# Stepwise replacements in a minibinder against a NUDIX hydrolase

The target was a NUDIX hydrolase from Chloroflexota.

Target sequence: MKFKRILANLLQQFVPLRWAFSMAVKLFAPRNTVGVMGAIFNNSGQVLLVEHVFRPQQPWGLPGGWVERGEDPAQTIQRELQEELNLAIAVRKLLFCEPQGDESLSSTPLGLAIVFYCRLIDEQSTISLDNAHSAYEVLSYEWMYPHRIEIDLSPQQRKAIYMGQIEFDKEKNVQITKS

Starting binder sequence: SEEERRERIVRRALREMRRIHAKYRRATTVEELRRVVEEFARLFRKYLREFPGLRGILRAHERALRENASIEELRELIRAGVFVFALNMKAFLS

This is the structural model for those sequences.
Amino acid sequence: MKFKRILANLLQQFVPLRWAFSMAVKLFAPRNTVGVMGAIFNNSGQVLLVEHVFRPQQPWGLPGGWVERGEDPAQTIQRELQEELNLAIAVRKLLFCEPQGDESLSSTPLGLAIVFYCRLIDEQSTISLDNAHSAYEVLSYEWMYPHRIEIDLSPQQRKAIYMGQIEFDKEKNVQITKS
Amino acid sequence: SEEERRERIVRRALREMRRIHAKYRRATTVEELRRVVEEFARLFRKYLREFPGLRGILRAHERALRENASIEELRELIRAGVFVFALNMKAFLS
Repeated sequence: MKFKRILANLLQQFVPLRWAFSMAVKLFAPRNTVGVMGAIFNNSGQVLLVEHVFRPQQPWGLPGGWVERGEDPAQTIQRELQEELNLAIAVRKLLFCEPQGDESLSSTPLGLAIVFYCRLIDEQSTISLDNAHSAYEVLSYEWMYPHRIEIDLSPQQRKAIYMGQIEFDKEKNVQITKS
Repeated sequence: SEEERRERIVRRALREMRRIHAKYRRATTVEELRRVVEEFARLFRKYLREFPGLRGILRAHERALRENASIEELRELIRAGVFVFALNMKAFLS
């Protein structure tokens, strides 16, 4: 009998069960959004801020976007800056990851915010807001020195800029030591 | 192609909207804000064929100009106008 037939039945049963289990995981696993932001510094020590269309209560903030399927968060911020602003950046360091709690656009909320320290790659590049498919989200931009920012920013964004300034100063001090 | 045509329309509309929004950022008086509302109303009329969803917000802009709306009412209206315009551009590209 019996052992081979029992094994064959288990394998047939197992294959459908594995497929059903995979489908159940996809249907019932928790869903969270993952947002990324970049504290992007140029060589002058200014950080990039953008004015968002869809945040009418607090429109100014760090550039960013949503992580897409199959994309790591560093790829996300590089892609978003290239698409929205035509700007190439180097991701230098993860600053922090915290729960996202912004209700300005309604149902954003239950997920994570990941924040990177970034550097502008080409200091001569010009930001462009002419990509029709993404630029309708951005009204304007400005490079600002962190100590001169008068714009109303969230505590999370102020933290990101502060930590980014620390990383920028570390890089500047290393360059001075080596010269 | 039709996609390229829509993209050109949206790029033009975005530049026009941003130009008016820059005036809004500088505006501090009722008179300045009323001029911004006039410019947005003209912009919405210009794109009403492409963006028929603007009809309601256009009427609201026109009503505010007929009435003695406060500074804060004008500011809320302008912010809503930008929001609605951007949504229509997004839908037009879909």

All structures and binding outcomes described here were computed, and none was measured in an assay.

## 1. R79→K

Binder R79, in helix 4, only grazed target P56. The R79→K variant was predicted to bind about as well as the starting design. The pose shifted, but lysine kept the positive charge and the same marginal contact. The starting sequence remained the working design.

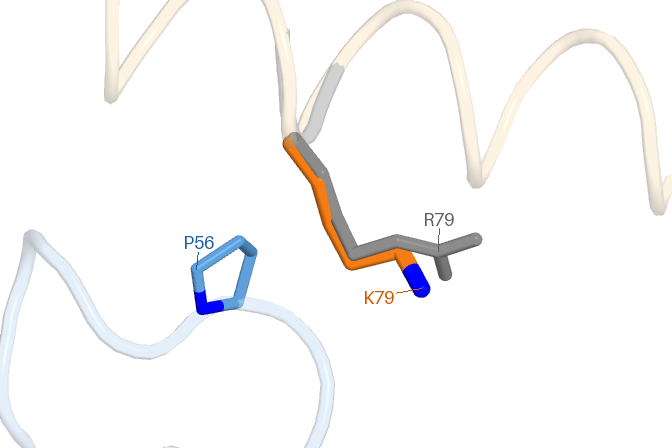
R79→K beside target P56, with the old side chain gray, the new one orange and the target residue blue. Each close-up shows one of several predicted models, with close polar atoms joined by dashes; the discussion ignores those that don't recur across predictions.

## 2. F44→L and A64→I

Neither binder F44 in helix 2 nor A64 in helix 3 had a lasting contact with the target. With F44→L and A64→I together, predicted affinity rose. The new residues also stayed off the interface, but binder R15 gained a salt bridge to target D130, perhaps through repacking of the helices. The two effects could not be separated, and both replacements entered the working design.

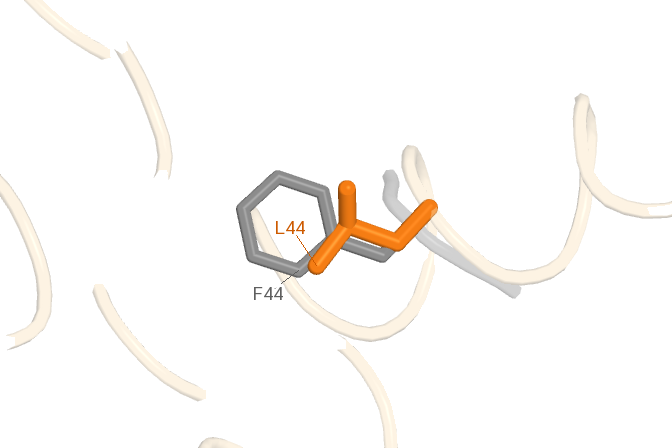
F44→L, with no target residue near enough to draw.

## 3. V82→I and K90→V

In binder helix 4, V82 rested against target L139 and K90 against target Y136. The combined V82→I and K90→V change hurt predicted binding severely and was dropped. The variant could not be placed reliably on the target. Valine may have been too short to reach Y136, or isoleucine may have fitted poorly against L139.

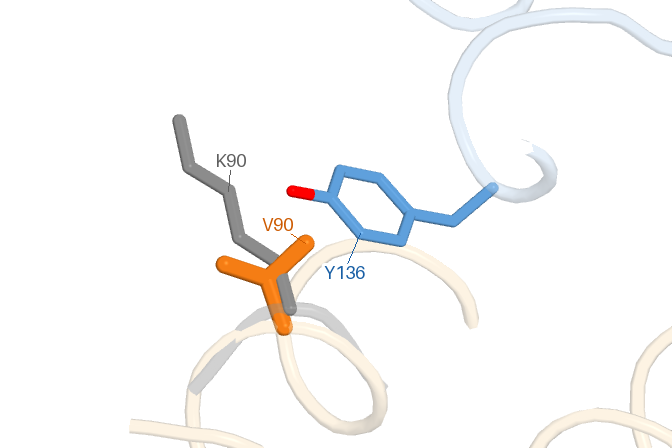
K90→V near target Y136, with the variant overlaid on the earlier design's pose.

## 4. R25→Y

Binder R25, in helix 1, formed a salt bridge with target E51 and a hydrogen bond to target S140. In a word, the prediction for R25→Y was worse. No dependable pose emerged. Tyrosine has no positive charge to pair with glutamate, which probably contributed, and arginine was retained.

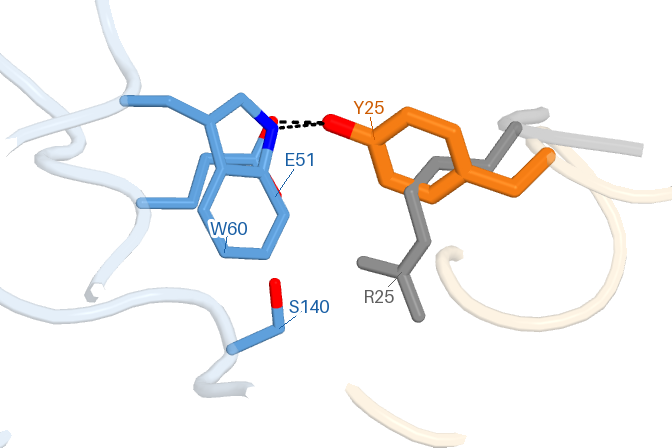
R25→Y with target E51, W60 and S140.

## 5. A86→Y

Binder A86, in helix 4, lay against target F54 and Y136. When A86→Y was introduced into the working design, modelled binding was greatly weakened. The binding geometry became uncertain, plausibly because a bulky ring could not fit where a methyl group had met the target's aromatic side chains. The replacement was discarded.

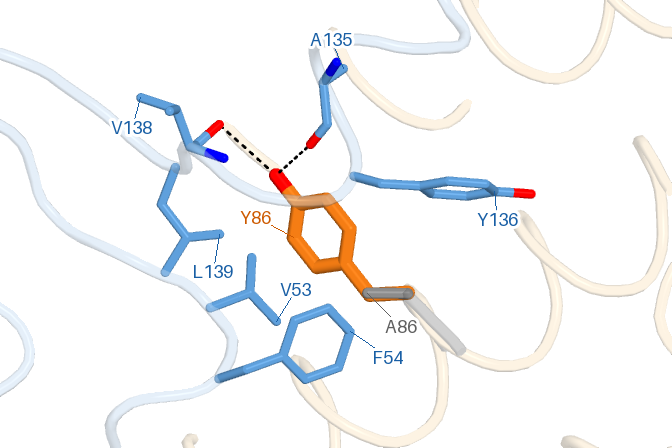
A86→Y among target V53, F54, A135, Y136, V138 and L139.

## 6. E7→L

Binder E7, in helix 1, touched target A132 and H133 and hydrogen-bonded to the histidine. According to the model, E7→L likely diminished binding. Leucine kept only the A132 contact, suggesting that the polar link to H133 mattered. Binder R11 gained a hydrogen bond to the target D130 backbone but left A132, while binder R15 lost its salt bridge and binder L93 lost contact with H133. Glutamate was kept.

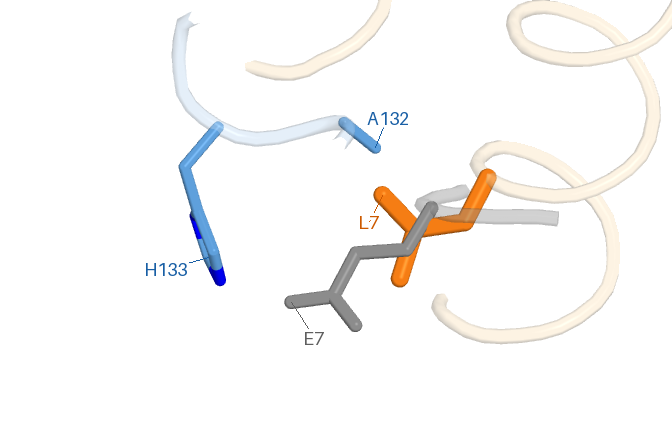
E7→L beside target A132 and H133.

## 7. E7→Q and R25→A

This step removed two charges from binder helix 1, where E7 bonded to target H133 and R25 to target E51 and S140. The variant with E7→Q and R25→A was a weaker predicted binder than the working design and was set aside. Its placement was unreliable. Glutamine can still form hydrogen bonds whereas alanine cannot form a salt bridge, making R25→A a plausible cause, although neither replacement was tested alone.

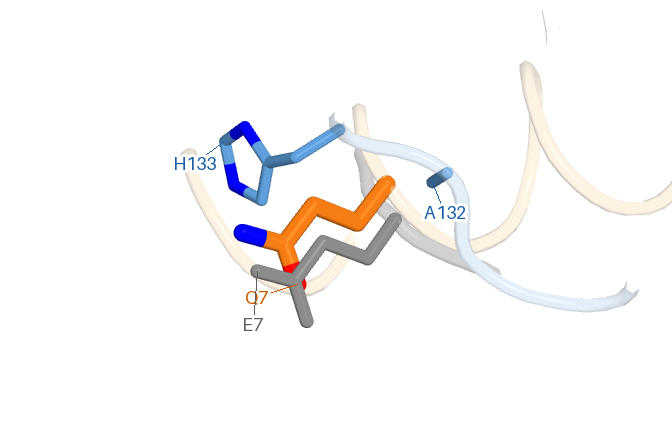
E7→Q beside target A132 and H133.

## 8. A86→V

Binder A86 contacted target F54 and Y136 from helix 4. After A86→V, computed affinity held roughly steady. Valine kept both partners and reached target V53, but binder E7 and R11 lost contact with target A132, as did binder L14 with target A135. The site seemed to tolerate modest extra bulk, with gains and losses offsetting each other. Alanine stayed in the working design.

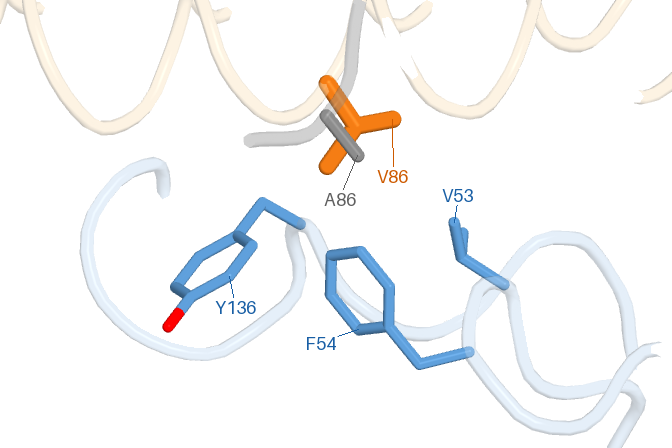
A86→V with target V53, F54 and Y136.

## 9. R18→K

Binder R18, in helix 1, hydrogen-bonded to the backbone of target L129, A135 and V138 and lay against target L129 and L139. The R18→K change hurt predicted binding and was not adopted. No trustworthy pose was obtained. Positive charge alone appeared insufficient, probably because arginine's broad guanidinium group can bridge backbone carbonyls that lysine's amine cannot span.

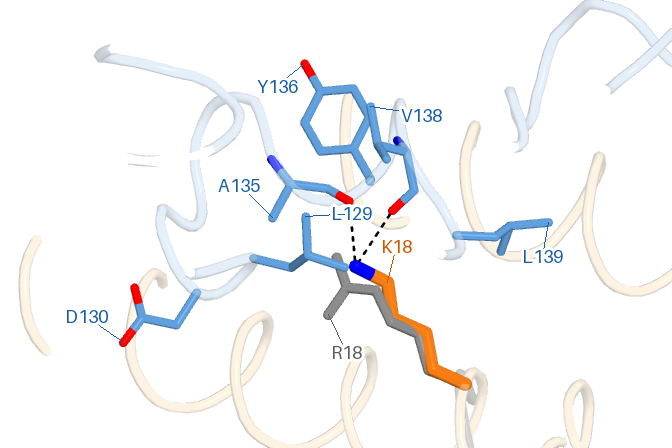
R18→K among target L129, D130, A135, Y136, V138 and L139.

## 10. N68→D

N68 sat in a binder loop without a persistent target contact. The computed verdict on N68→D was, in a word, better. Aspartate made no persistent contact either, so the contacts did not explain the gain. The replacement joined the working design.

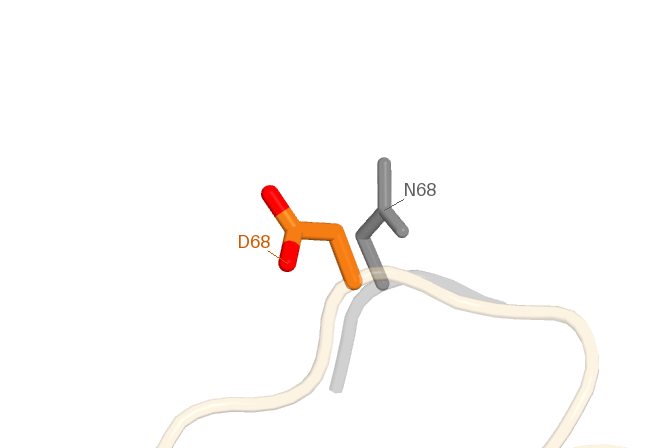
N68→D, with no target residue within drawing range.

## 11. R18→L and L93→S

Binder R18 bonded to the backbone of target A135 and V138, while binder L93, in helix 4, touched target A132, H133 and Y136. When R18→L and L93→S were introduced, predicted binding was sharply weakened, and no pose could be assigned with confidence. Leucine's side chain cannot donate hydrogen bonds and serine offers little nonpolar surface, so either or both could have been responsible. Neither was kept.

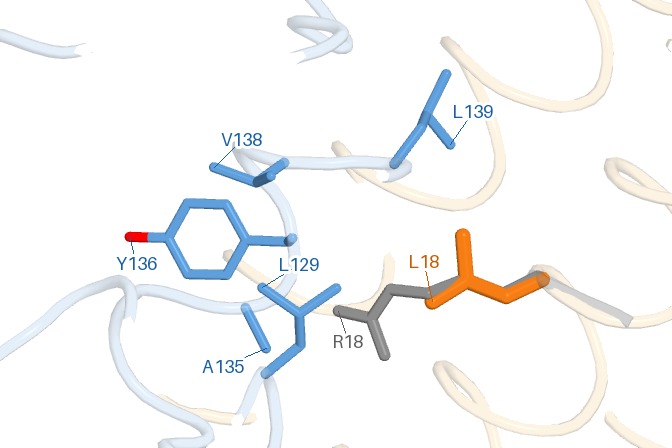
R18→L overlaid on the earlier design's pose, with target L129, A135, Y136, V138 and L139.

## 12. R79→W and V82→M

In binder helix 4, R79 now had no stable target contact, and V82 leaned on target L139. The model indicated that R79→W with V82→M likely enhanced binding. In a shifted pose, W79 packed against target E51, V53, P56, P59 and L139 and hydrogen-bonded to the V53 backbone, while M82 kept the L139 contact. Binder R11, L14 and M17 lost contact with target A132, A135 and L139, respectively.

An indole ring offers both a broad nonpolar face and a hydrogen-bond donor, which plausibly suited this patch, but its contribution was not isolated from methionine's. Both replacements were carried forward.

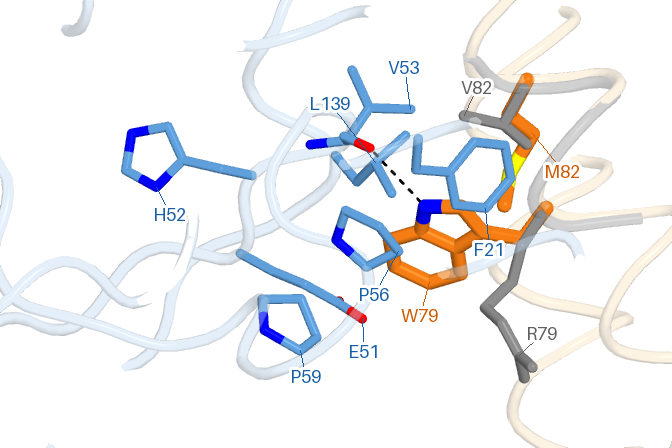
R79→W and V82→M with target residues including E51, V53, P56, P59 and L139, the old binder overlaid on the new pose.

## 13. R25→V

At this stage, binder R25 in helix 1 only brushed target E51, W60 and S140. The R25→V variant was predicted to be a far weaker binder than the working design and was rejected. It had no well-defined pose. Such light contacts did not account for so large a loss, although lost attraction to E51 and valine's low helix propensity may have contributed.

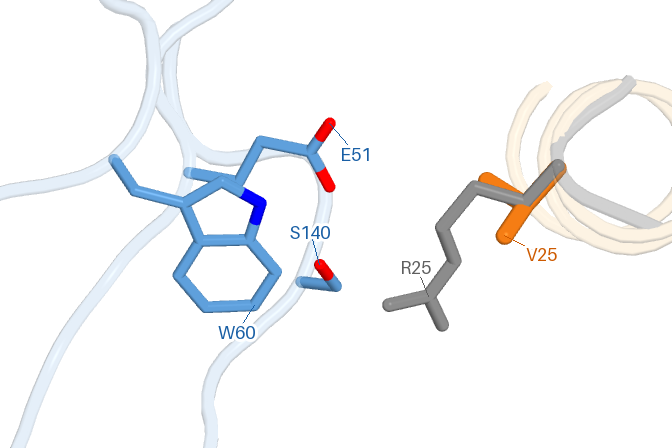
R25→V overlaid on the earlier design's pose, with target E51, W60 and S140.

## 14. E76→T and L93→W

In binder helix 4, E76 had no consistent target partner, whereas L93 sat against target A132 and H133. With E76→T and L93→W, predicted affinity fell steeply, and the binder's position became uncertain. Tryptophan may have crowded the target loop, or threonine may have destabilized the helix. The working design was left unchanged.

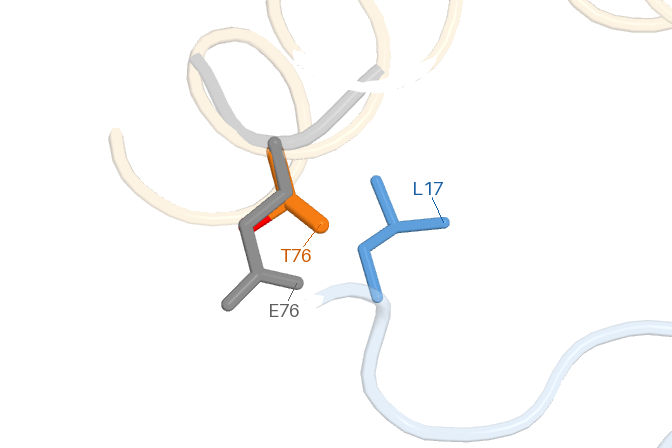
E76→T near target L17, with the variant overlaid on the earlier design's pose.

## 15. L14→A

Binder L14, in helix 1, rested on target Y136. The L14→A change helped predicted binding and was adopted. Alanine touched target A135 instead, while binder M17 reached target Y136, binder R11 regained target A132, and binder R25 recovered its hydrogen bond to target S140. Binder E7 stopped packing against target H133, and binder R18 lost its backbone bonds to target L129 and V138. The smaller side chain may have let helix 1 settle more favorably overall.

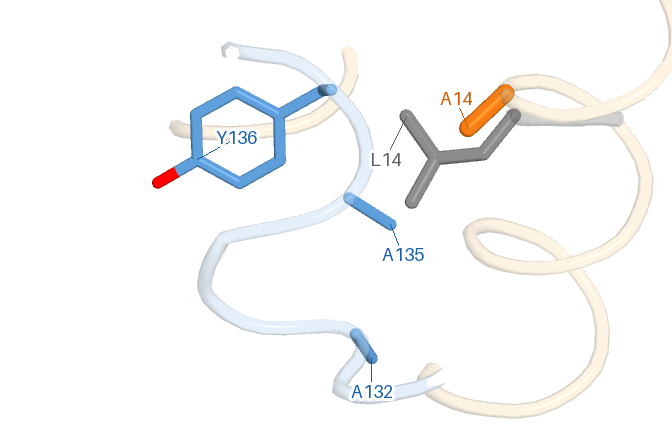
L14→A with target A132, A135 and Y136.

## Final design and target preferences

The best design combined L14→A, F44→L, A64→I, N68→D, R79→W and V82→M. It was predicted to bind far better than the starting design, with a confidently modelled interface.

Final binder sequence: SEEERRERIVRRAAREMRRIHAKYRRATTVEELRRVVEEFARLLRKYLREFPGLRGILRAHERILREDASIEELRELIWAGMFVFALNMKAFLS

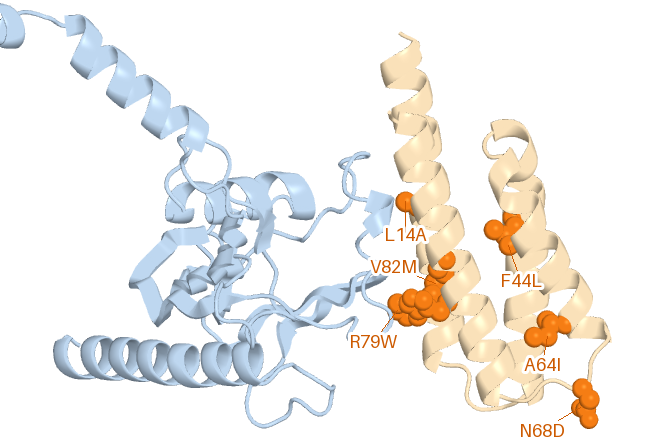
The whole final complex, with the target pale blue, the binder pale orange and side chains that differ from the start as orange spheres.

The predictions favored a binder with polar anchors on helix 1. These were glutamate at position 7 for target H133, arginine at 18 for the target backbone around A135, and arginine at 25 for target E51 and S140, with binder H21 also bonding to E51. Between these anchors, alanine was preferred to leucine at position 14.

On helix 4, they favored largely nonpolar packing. Tryptophan at 79, introduced with methionine at 82, covered the target patch around V53, P56 and L139. Position 86 suited a small side chain, alanine or valine, against target F54 and Y136. Binder F83 and L87 met target F54, binder M89 and K90 met target Y136, and binder L93 met target A132 and H133. Away from the interface, N68→D and the pairing of F44→L with A64→I were also favored.

The predictions argued against giving up arginine at 25 or at 18, where even lysine fell short, and against leucine at 7 or tyrosine at 86. Replacing binder K90 or L93 also warranted caution, although those positions were changed only alongside others.